# Fitting a minibinder to a polar patch on FMN reductase

A surface of serines, alanines and charged side chains gives a binder little grease to work with. Its polar groups are already comfortable in water, and covering them is costly unless the binder supplies new hydrogen-bond partners. This site on FMN reductase (NADPH) 2, from Rhizobiaceae, posed that problem for a 69-residue minibinder. All the structures and binding outcomes here were predicted by a model, and none was measured in an experiment.

Target sequence: MKVVVITGNLSRPSKTRAVADFMVDRVRASGNEASCWDLVDLHPHLGATVLPSSAAEIVKAALNDILASDVLVVGSPVYKASYTGLLKHLFDLVDMKALKGRYVIPFATGKASSHKPLVEASMEALFDFFEAQIHSRFIFALDEDFQNGALSENLRALVDRELDAARRAVSP

Starting binder sequence: NSSQYPDNSSPVSSEDYDRALRRAVEAYRRGMSLEDARAQFAAALLAAGGDEYDDDDLWYLDFLIRRLR

In silico complex, binder last:
Amino acid sequence: MKVVVITGNLSRPSKTRAVADFMVDRVRASGNEASCWDLVDLHPHLGATVLPSSAAEIVKAALNDILASDVLVVGSPVYKASYTGLLKHLFDLVDMKALKGRYVIPFATGKASSHKPLVEASMEALFDFFEAQIHSRFIFALDEDFQNGALSENLRALVDRELDAARRAVSP
Amino acid sequence: NSSQYPDNSSPVSSEDYDRALRRAVEAYRRGMSLEDARAQFAAALLAAGGDEYDDDDLWYLDFLIRRLR
Repeated sequence: MKVVVITGNLSRPSKTRAVADFMVDRVRASGNEASCWDLVDLHPHLGATVLPSSAAEIVKAALNDILASDVLVVGSPVYKASYTGLLKHLFDLVDMKALKGRYVIPFATGKASSHKPLVEASMEALFDFFEAQIHSRFIFALDEDFQNGALSENLRALVDRELDAARRAVSP
Repeated sequence: NSSQYPDNSSPVSSEDYDRALRRAVEAYRRGMSLEDARAQFAAALLAAGGDEYDDDDLWYLDFLIRRLR
């Protein structure tokens, strides 16, 4: 099983990337393949890409990883009640049929629980368009879920639970 | 790099934020003008330790108020 994590953070350090790094570590500890890309990894090439055929090699590598995944995890900080615009741009480069049936785990990071519903709806709408199999629970991490630059015990347990549930859903 | 620090930290706790938001909505329900409810929300965020609020914070108040209509 191959898990690919994509995060929409535009800079580092990033709470969103920290969740992704923890997920990669947990997936690898369970004997599975995992990789992670954020938009910092793809800068400046993603933003300069107008057509998929003209994408730089680093952008093509990320797109190929997405296509080769068994489980796709997509996370973003909340920007303007949504996920980041460059994350949307990356998915604009993905063929409309490429993710049909793909198991997708969306997550977001934000400052307040009141910000969760709209980013959740936006991310679900994107992956509904792709006809992906969207994980039933949306992970939303608050600033309080991080301590000294690391995930709190409660957030780590939540993430482990959802990764385990996703593994069971993909390989019943 | 496992100790990465997030890029969008807030000095206002989620609990204080959500409380300020709910109180501003409640004040609007009791007859406060939208403009005054927005000012109350902004003041509460500053009092809770915020350095600055932006139009995104006020947008969430407006969004909740629209659902009351």

The starting binder met the target with its N-terminal loop, helix 1 and helix 3. Each variant was made from the best design so far and compared with it, and its swaps were carried forward only if predicted binding improved. Swaps always name binder residues.

## Helix 1 and the edges of the interface

With p.Asp18Leu, in helix 1, predicted binding was weaker. The binder's aspartate had rested against target Ser114, hydrogen bonding to both its side chain and its backbone. Leucine is similar in size but its side chain cannot form those bonds, which probably explains the loss. The variant could not be placed reliably on the target, so its own contacts are unknown.

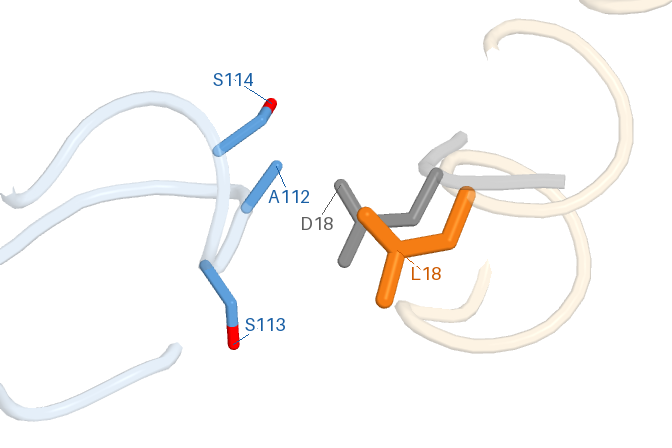
The p.Asp18Leu variant laid onto the earlier design's pose, with the old side chain in gray, the new one in orange, and target Ala112, Ser113 and Ser114 in blue. Throughout, dashed lines are the polar contacts of just the one model drawn; the discussion ignores those that don't recur across predictions.

The combination p.Pro6Val + p.Ser13Glu + p.Asp56Phe left predicted affinity about the same. In the binder's loop, Val6 lost the proline's faint touch on target Pro13, and Glu13 brought a negative charge close to target Glu144. In helix 3, Phe56 settled against target Lys80 and Ala81, where the aspartate had only grazed the lysine. Extra packing may have offset charge repulsion, but the effects were not separated, and the starting design stayed.

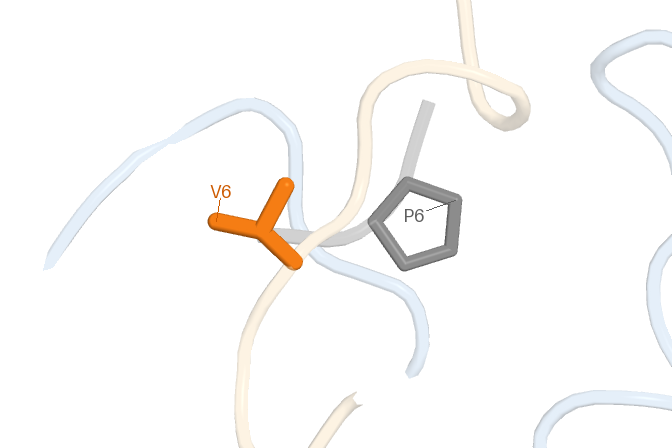
The p.Pro6Val swap, with the old binder laid onto the new pose and no target residue close enough to draw.

## Helix 3 and the neighboring aromatic rings

The swap p.Leu64Tyr, in helix 3, made predicted binding much stronger. Leucine had made no lasting contact with the target, whereas tyrosine lay against target Ser114 and hydrogen bonded to its backbone. A long, rigid ring tipped with a hydroxyl seems well suited to reaching a polar backbone across a gap. The binder's loop also gained hydrogen bonds, from Tyr5 to target Gly149 and from Asp7 to target Ser14 and Lys15. This became the best design so far.

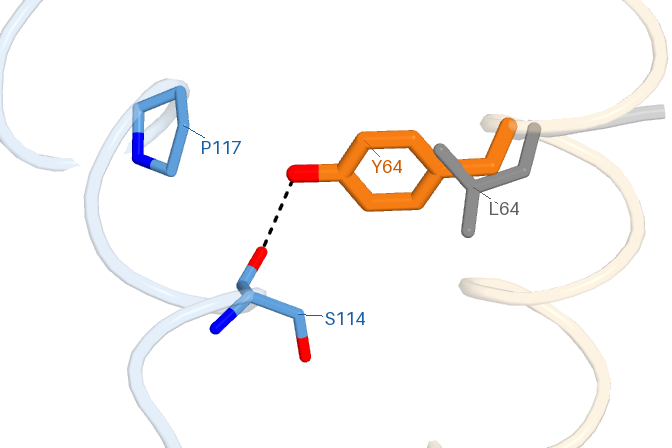
The p.Leu64Tyr swap beside target Ser114 and Pro117.

Predicted affinity was essentially unchanged by p.Leu58Phe, on the same helix. Neither side chain engaged the target steadily, so the ring apparently had nothing to add. Binder Tyr5 lost its contacts with target Gly149 at no evident cost, and the swap was not kept.

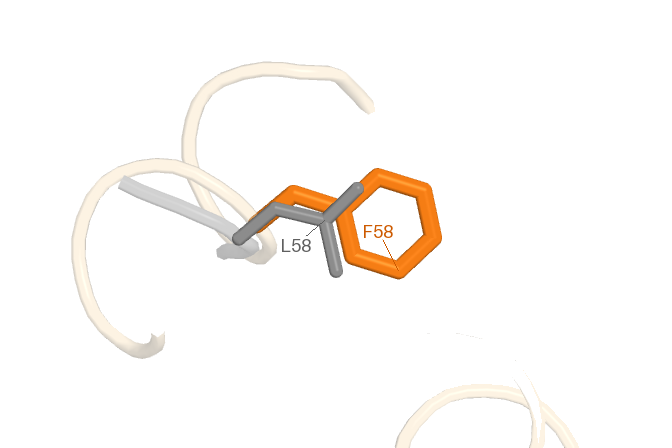
The p.Leu58Phe swap, with no target residue near enough to be shown.

For p.Tyr17Phe + p.Leu21Tyr + p.Tyr60Phe, predicted affinity was far lower, and no dependable model of the complex emerged. Binder Tyr17, in helix 1, had nestled against target Lys111, Ala112 and His115 and hydrogen bonded to the histidine, a bond that needs the hydroxyl phenylalanine lacks. Binder Tyr60 had touched target Ala81 and His115 from helix 3, while binder Leu21 had just brushed target Ser114. Either missing hydroxyl, or the added bulk at position 21, could have been responsible.

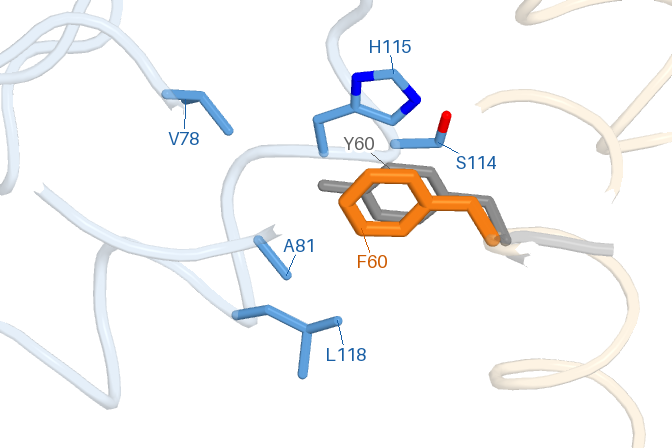
The p.Tyr60Phe swap among target Val78, Ala81, Ser114, His115 and Leu118.

## The loops and the face of helix 3

In the N-terminal loop, p.Ser9Tyr gave higher predicted affinity and was carried forward. Serine had hydrogen bonded to target Lys15, while tyrosine spread against Lys15, Asp143 and Phe146. A ring can lie along a lysine's carbon chain and meet another aromatic, and this broader contact probably outweighed the lost bond. Nearby, the backbone of binder Asn8 picked up a hydrogen bond to target Lys15, while binder Tyr5 let go of target Pro13, Ser14 and Lys15.

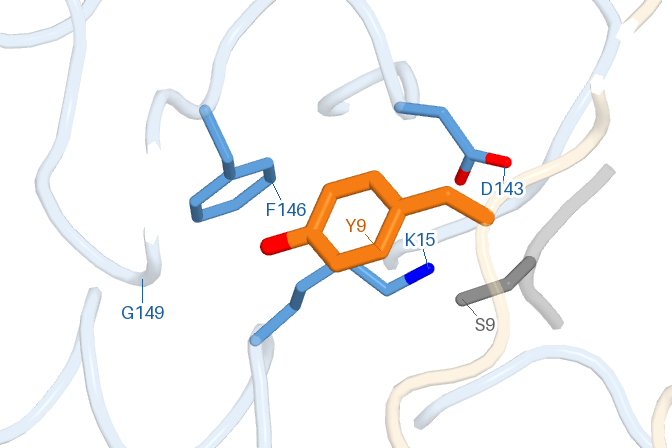
The p.Ser9Tyr swap with target Lys15, Asp143, Phe146 and Gly149.

The pair p.Ser13Pro + p.Phe63Tyr strengthened predicted binding, and both swaps joined the best design so far. Their own contacts hardly changed: binder Pro13 skimmed target Glu144 as serine had, and binder Tyr63 stayed against target Leu118. In helix 1, binder Ser14 traded a hydrogen bond to the backbone of target Ser113 for one to Glu144, and binder Asp18 came to rest on Ser113. Proline may have stiffened the approach to that helix, though neither swap can be credited alone.

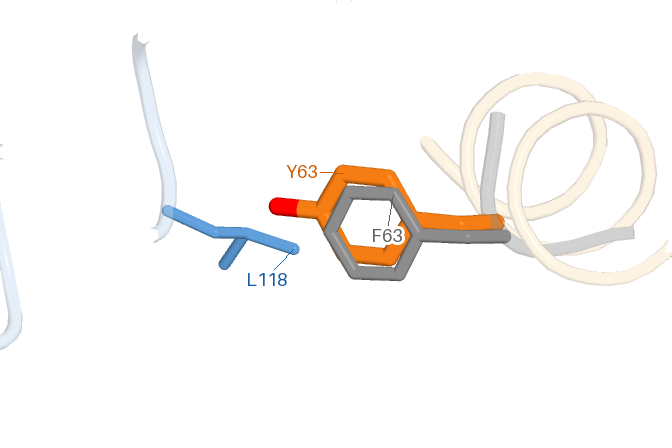
The p.Phe63Tyr swap next to target Leu118.

With p.Tyr53Val, in the loop before helix 3, predicted binding stayed about level. Neither the large ring nor the small branched side chain held any contact with the target, which fits the lack of effect. Tyrosine was retained.

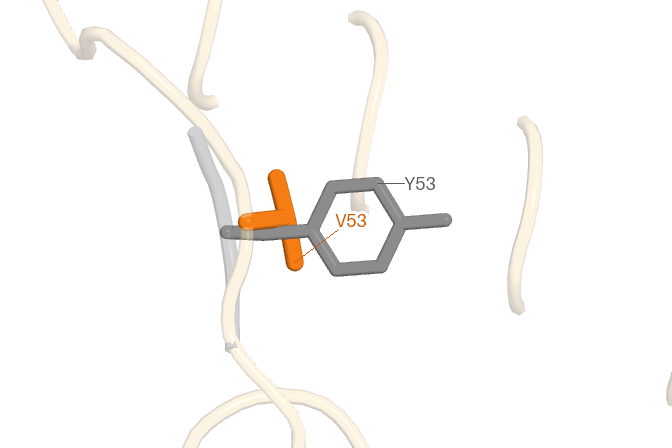
The p.Tyr53Val swap, with no target residue within drawing distance.

The variant p.Ser3Trp + p.Tyr9Lys + p.Tyr64Val had much weaker predicted binding, and its position on the target was uncertain. Binder Ser3 had had no regular partner, but both tyrosines had. Lysine at position 9 would replace a packed ring with a positive charge near target Lys15, and valine at 64 has neither the reach nor the hydroxyl to bond with target Ser114. Both are plausible causes, although the tryptophan may also have contributed.

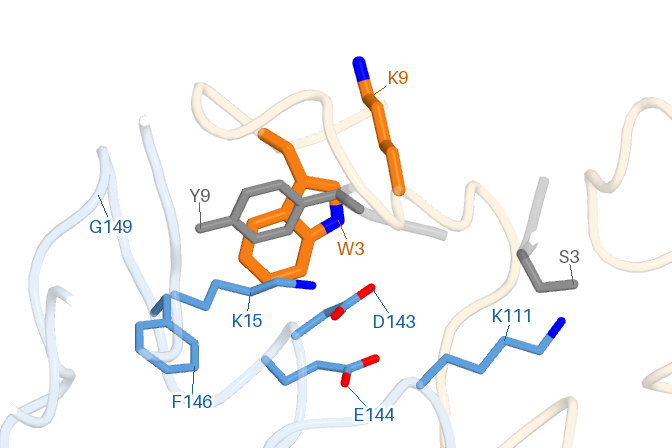
The p.Ser3Trp and p.Tyr9Lys swaps laid onto the earlier design's pose, with target residues including Lys15, Asp143 and Phe146.

## Helix 1 and the binder's outer surface

Predicted affinity barely moved with p.Arg30Asn, and the swap was left behind. This helix 1 position made no consistent target contact before or after, so its positive charge seems to have mattered little.

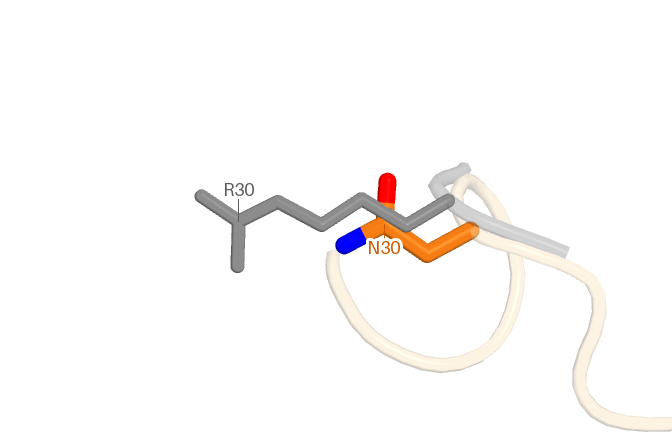
The p.Arg30Asn swap, with no target residue close enough to appear.

At the start of the same helix, p.Ser14Gln lowered predicted affinity sharply. Binder Ser14 had tucked against target Leu142 and hydrogen bonded to Glu144 through both backbone and side chain. Glutamine is also polar but considerably longer, and it may not fit where the two chains come so close. That remains an inference, because the variant yielded no trustworthy bound structure.

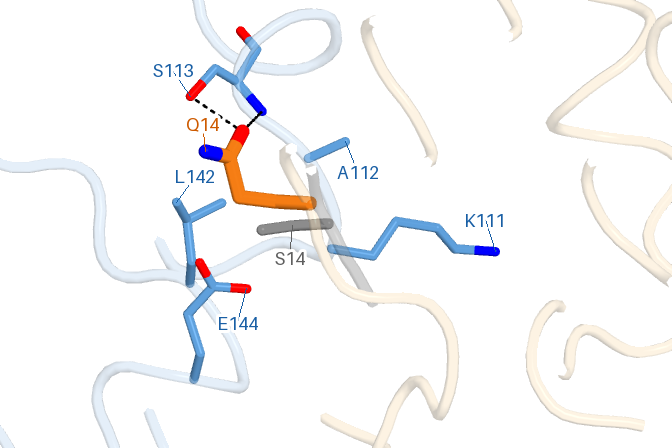
The p.Ser14Gln swap amid target Lys111, Ala112, Ser113, Leu142 and Glu144.

Together, p.Gly50Ala + p.Tyr53Val + p.Arg67Gln produced stronger predicted binding, and all three were kept. Binder positions 50 and 53 lie in a loop and 67 in helix 3, and none touched the target steadily with either side chain. The contacts therefore do not explain the gain. The valine had been neutral alone, which points to the other swaps or to the combination.

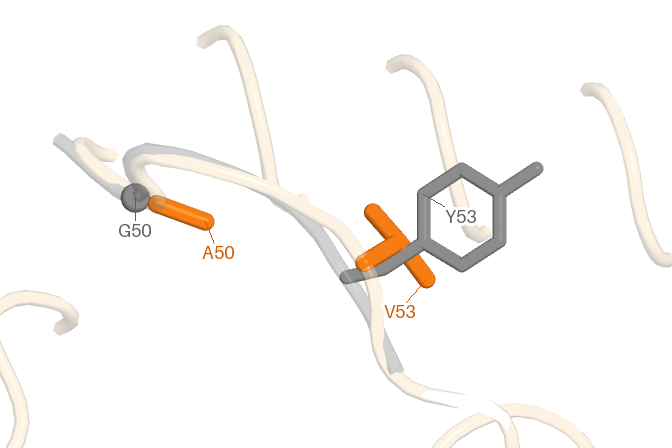
The p.Gly50Ala and p.Tyr53Val swaps, with no target residue near enough to draw.

## The N-terminal loop and the rings around target His115

Predicted binding weakened with p.Pro6Tyr. The binder's proline had had no stable target contact, while the tyrosine formed a hydrogen bond through its backbone to target Tyr79. That added bond does not account for the decline. One possibility is that the swap disturbed the loop's preferred shape.

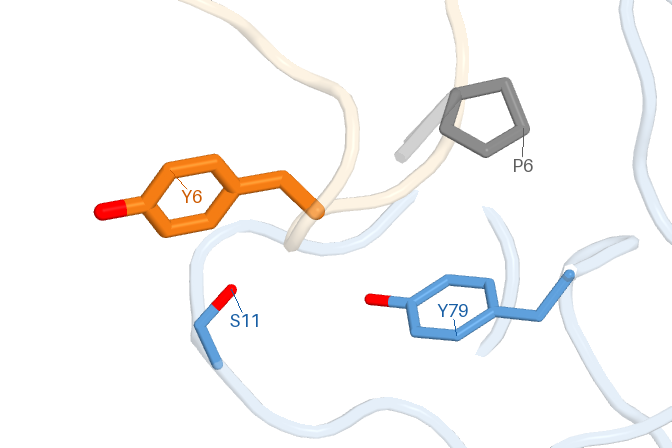
The p.Pro6Tyr swap near target Ser11 and Tyr79, with the old binder laid onto the new pose.

In helix 1, p.Tyr17His resulted in lower predicted affinity. Histidine still touched target Ala112, but gave up the tyrosine's packing against Lys111 and His115 and its hydrogen bond to His115. Although histidine is both aromatic and polar, it was probably too short to span the same surface.

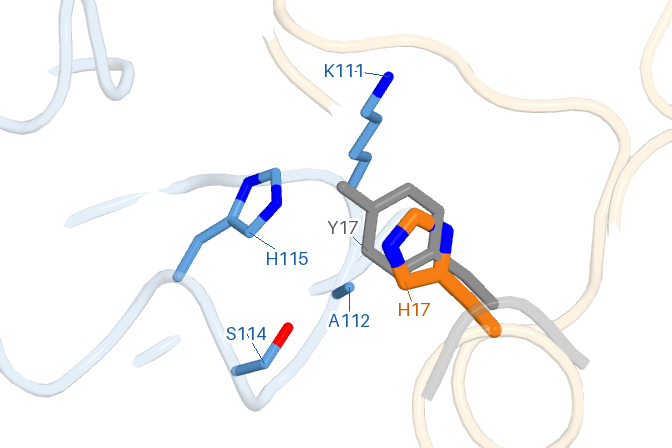
The p.Tyr17His swap with target Lys111, Ala112, Ser114 and His115.

With p.Pro6Lys + p.Trp59Phe + p.Tyr60Phe, predicted binding was far weaker. Binder Lys6 leaned on target Pro13, and both helix 3 rings kept their target partners: Ala81 and Leu118 for Phe59, Ala81 and His115 for Phe60. Elsewhere, binder Tyr5 moved onto target Lys15, Ala18 and Phe146, while binder Tyr9 lost Lys15 and Phe146, and binder Ser14 lost its side-chain bond to target Glu144. The rearranged loop or the trimmed rings could explain the drop. Both variants containing p.Tyr60Phe fared much worse, but that swap was never tested alone.

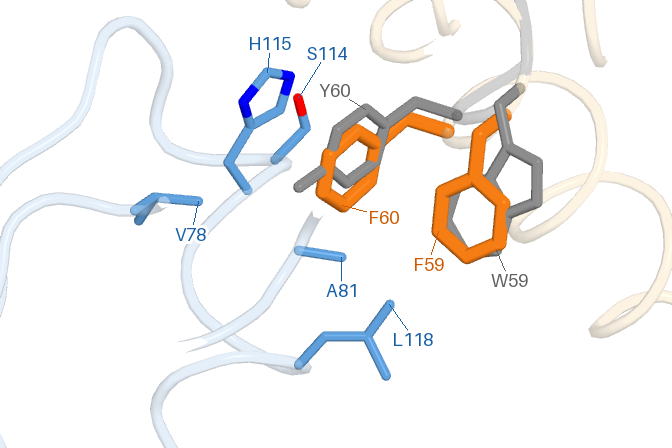
The p.Trp59Phe and p.Tyr60Phe swaps facing target Val78, Ala81, Ser114, His115 and Leu118.

## The interface as a whole

The best design overall carried p.Ser9Tyr + p.Ser13Pro + p.Gly50Ala + p.Tyr53Val + p.Phe63Tyr + p.Leu64Tyr + p.Arg67Gln. Its predicted affinity was far higher than that of the start, and its interface was modelled with confidence.

Final binder sequence: NSSQYPDNYSPVPSEDYDRALRRAVEAYRRGMSLEDARAQFAAALLAAGADEVDDDDLWYLDYYIRQLR

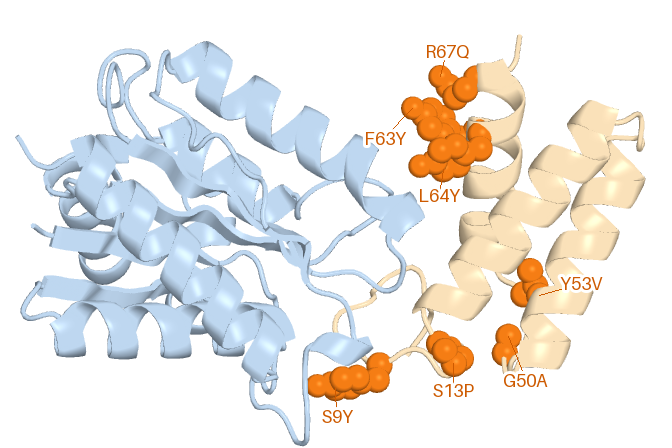
The whole final complex, with the target in pale blue, the binder in pale orange and the side chains that differ from the start as orange spheres.

On this target, the predictions favor tyrosines, whose rings can pack while their tips remain polar. Single swaps support binder Tyr64 against target Ser114, binder Tyr17 against target Lys111, Ala112 and His115, and binder Tyr9 against target Lys15, Asp143 and Phe146. They also favor short hydrogen-bonding side chains in helix 1, with serine at 14 for target Glu144 and aspartate at 18 for target Ser113 and Ser114.

The binder's Trp59, Tyr60 and Tyr63 covered the patch formed by target Ala81, His115 and Leu118, and its Asp57 formed a salt bridge with target Lys111. Binder Asp7, Asn8 and Ser10 tied the loop to target Lys15 and Asp143. None of these was varied alone, so their individual worth is less certain.

The predictions argue against a longer side chain at binder position 14, a purely hydrophobic one at 18, a smaller ring at 17 or a tyrosine at 6, and they suggest caution in stripping hydroxyls from the interface rings. They favor a binder that adds aromatic surface where there is room while keeping the target's polar groups paired.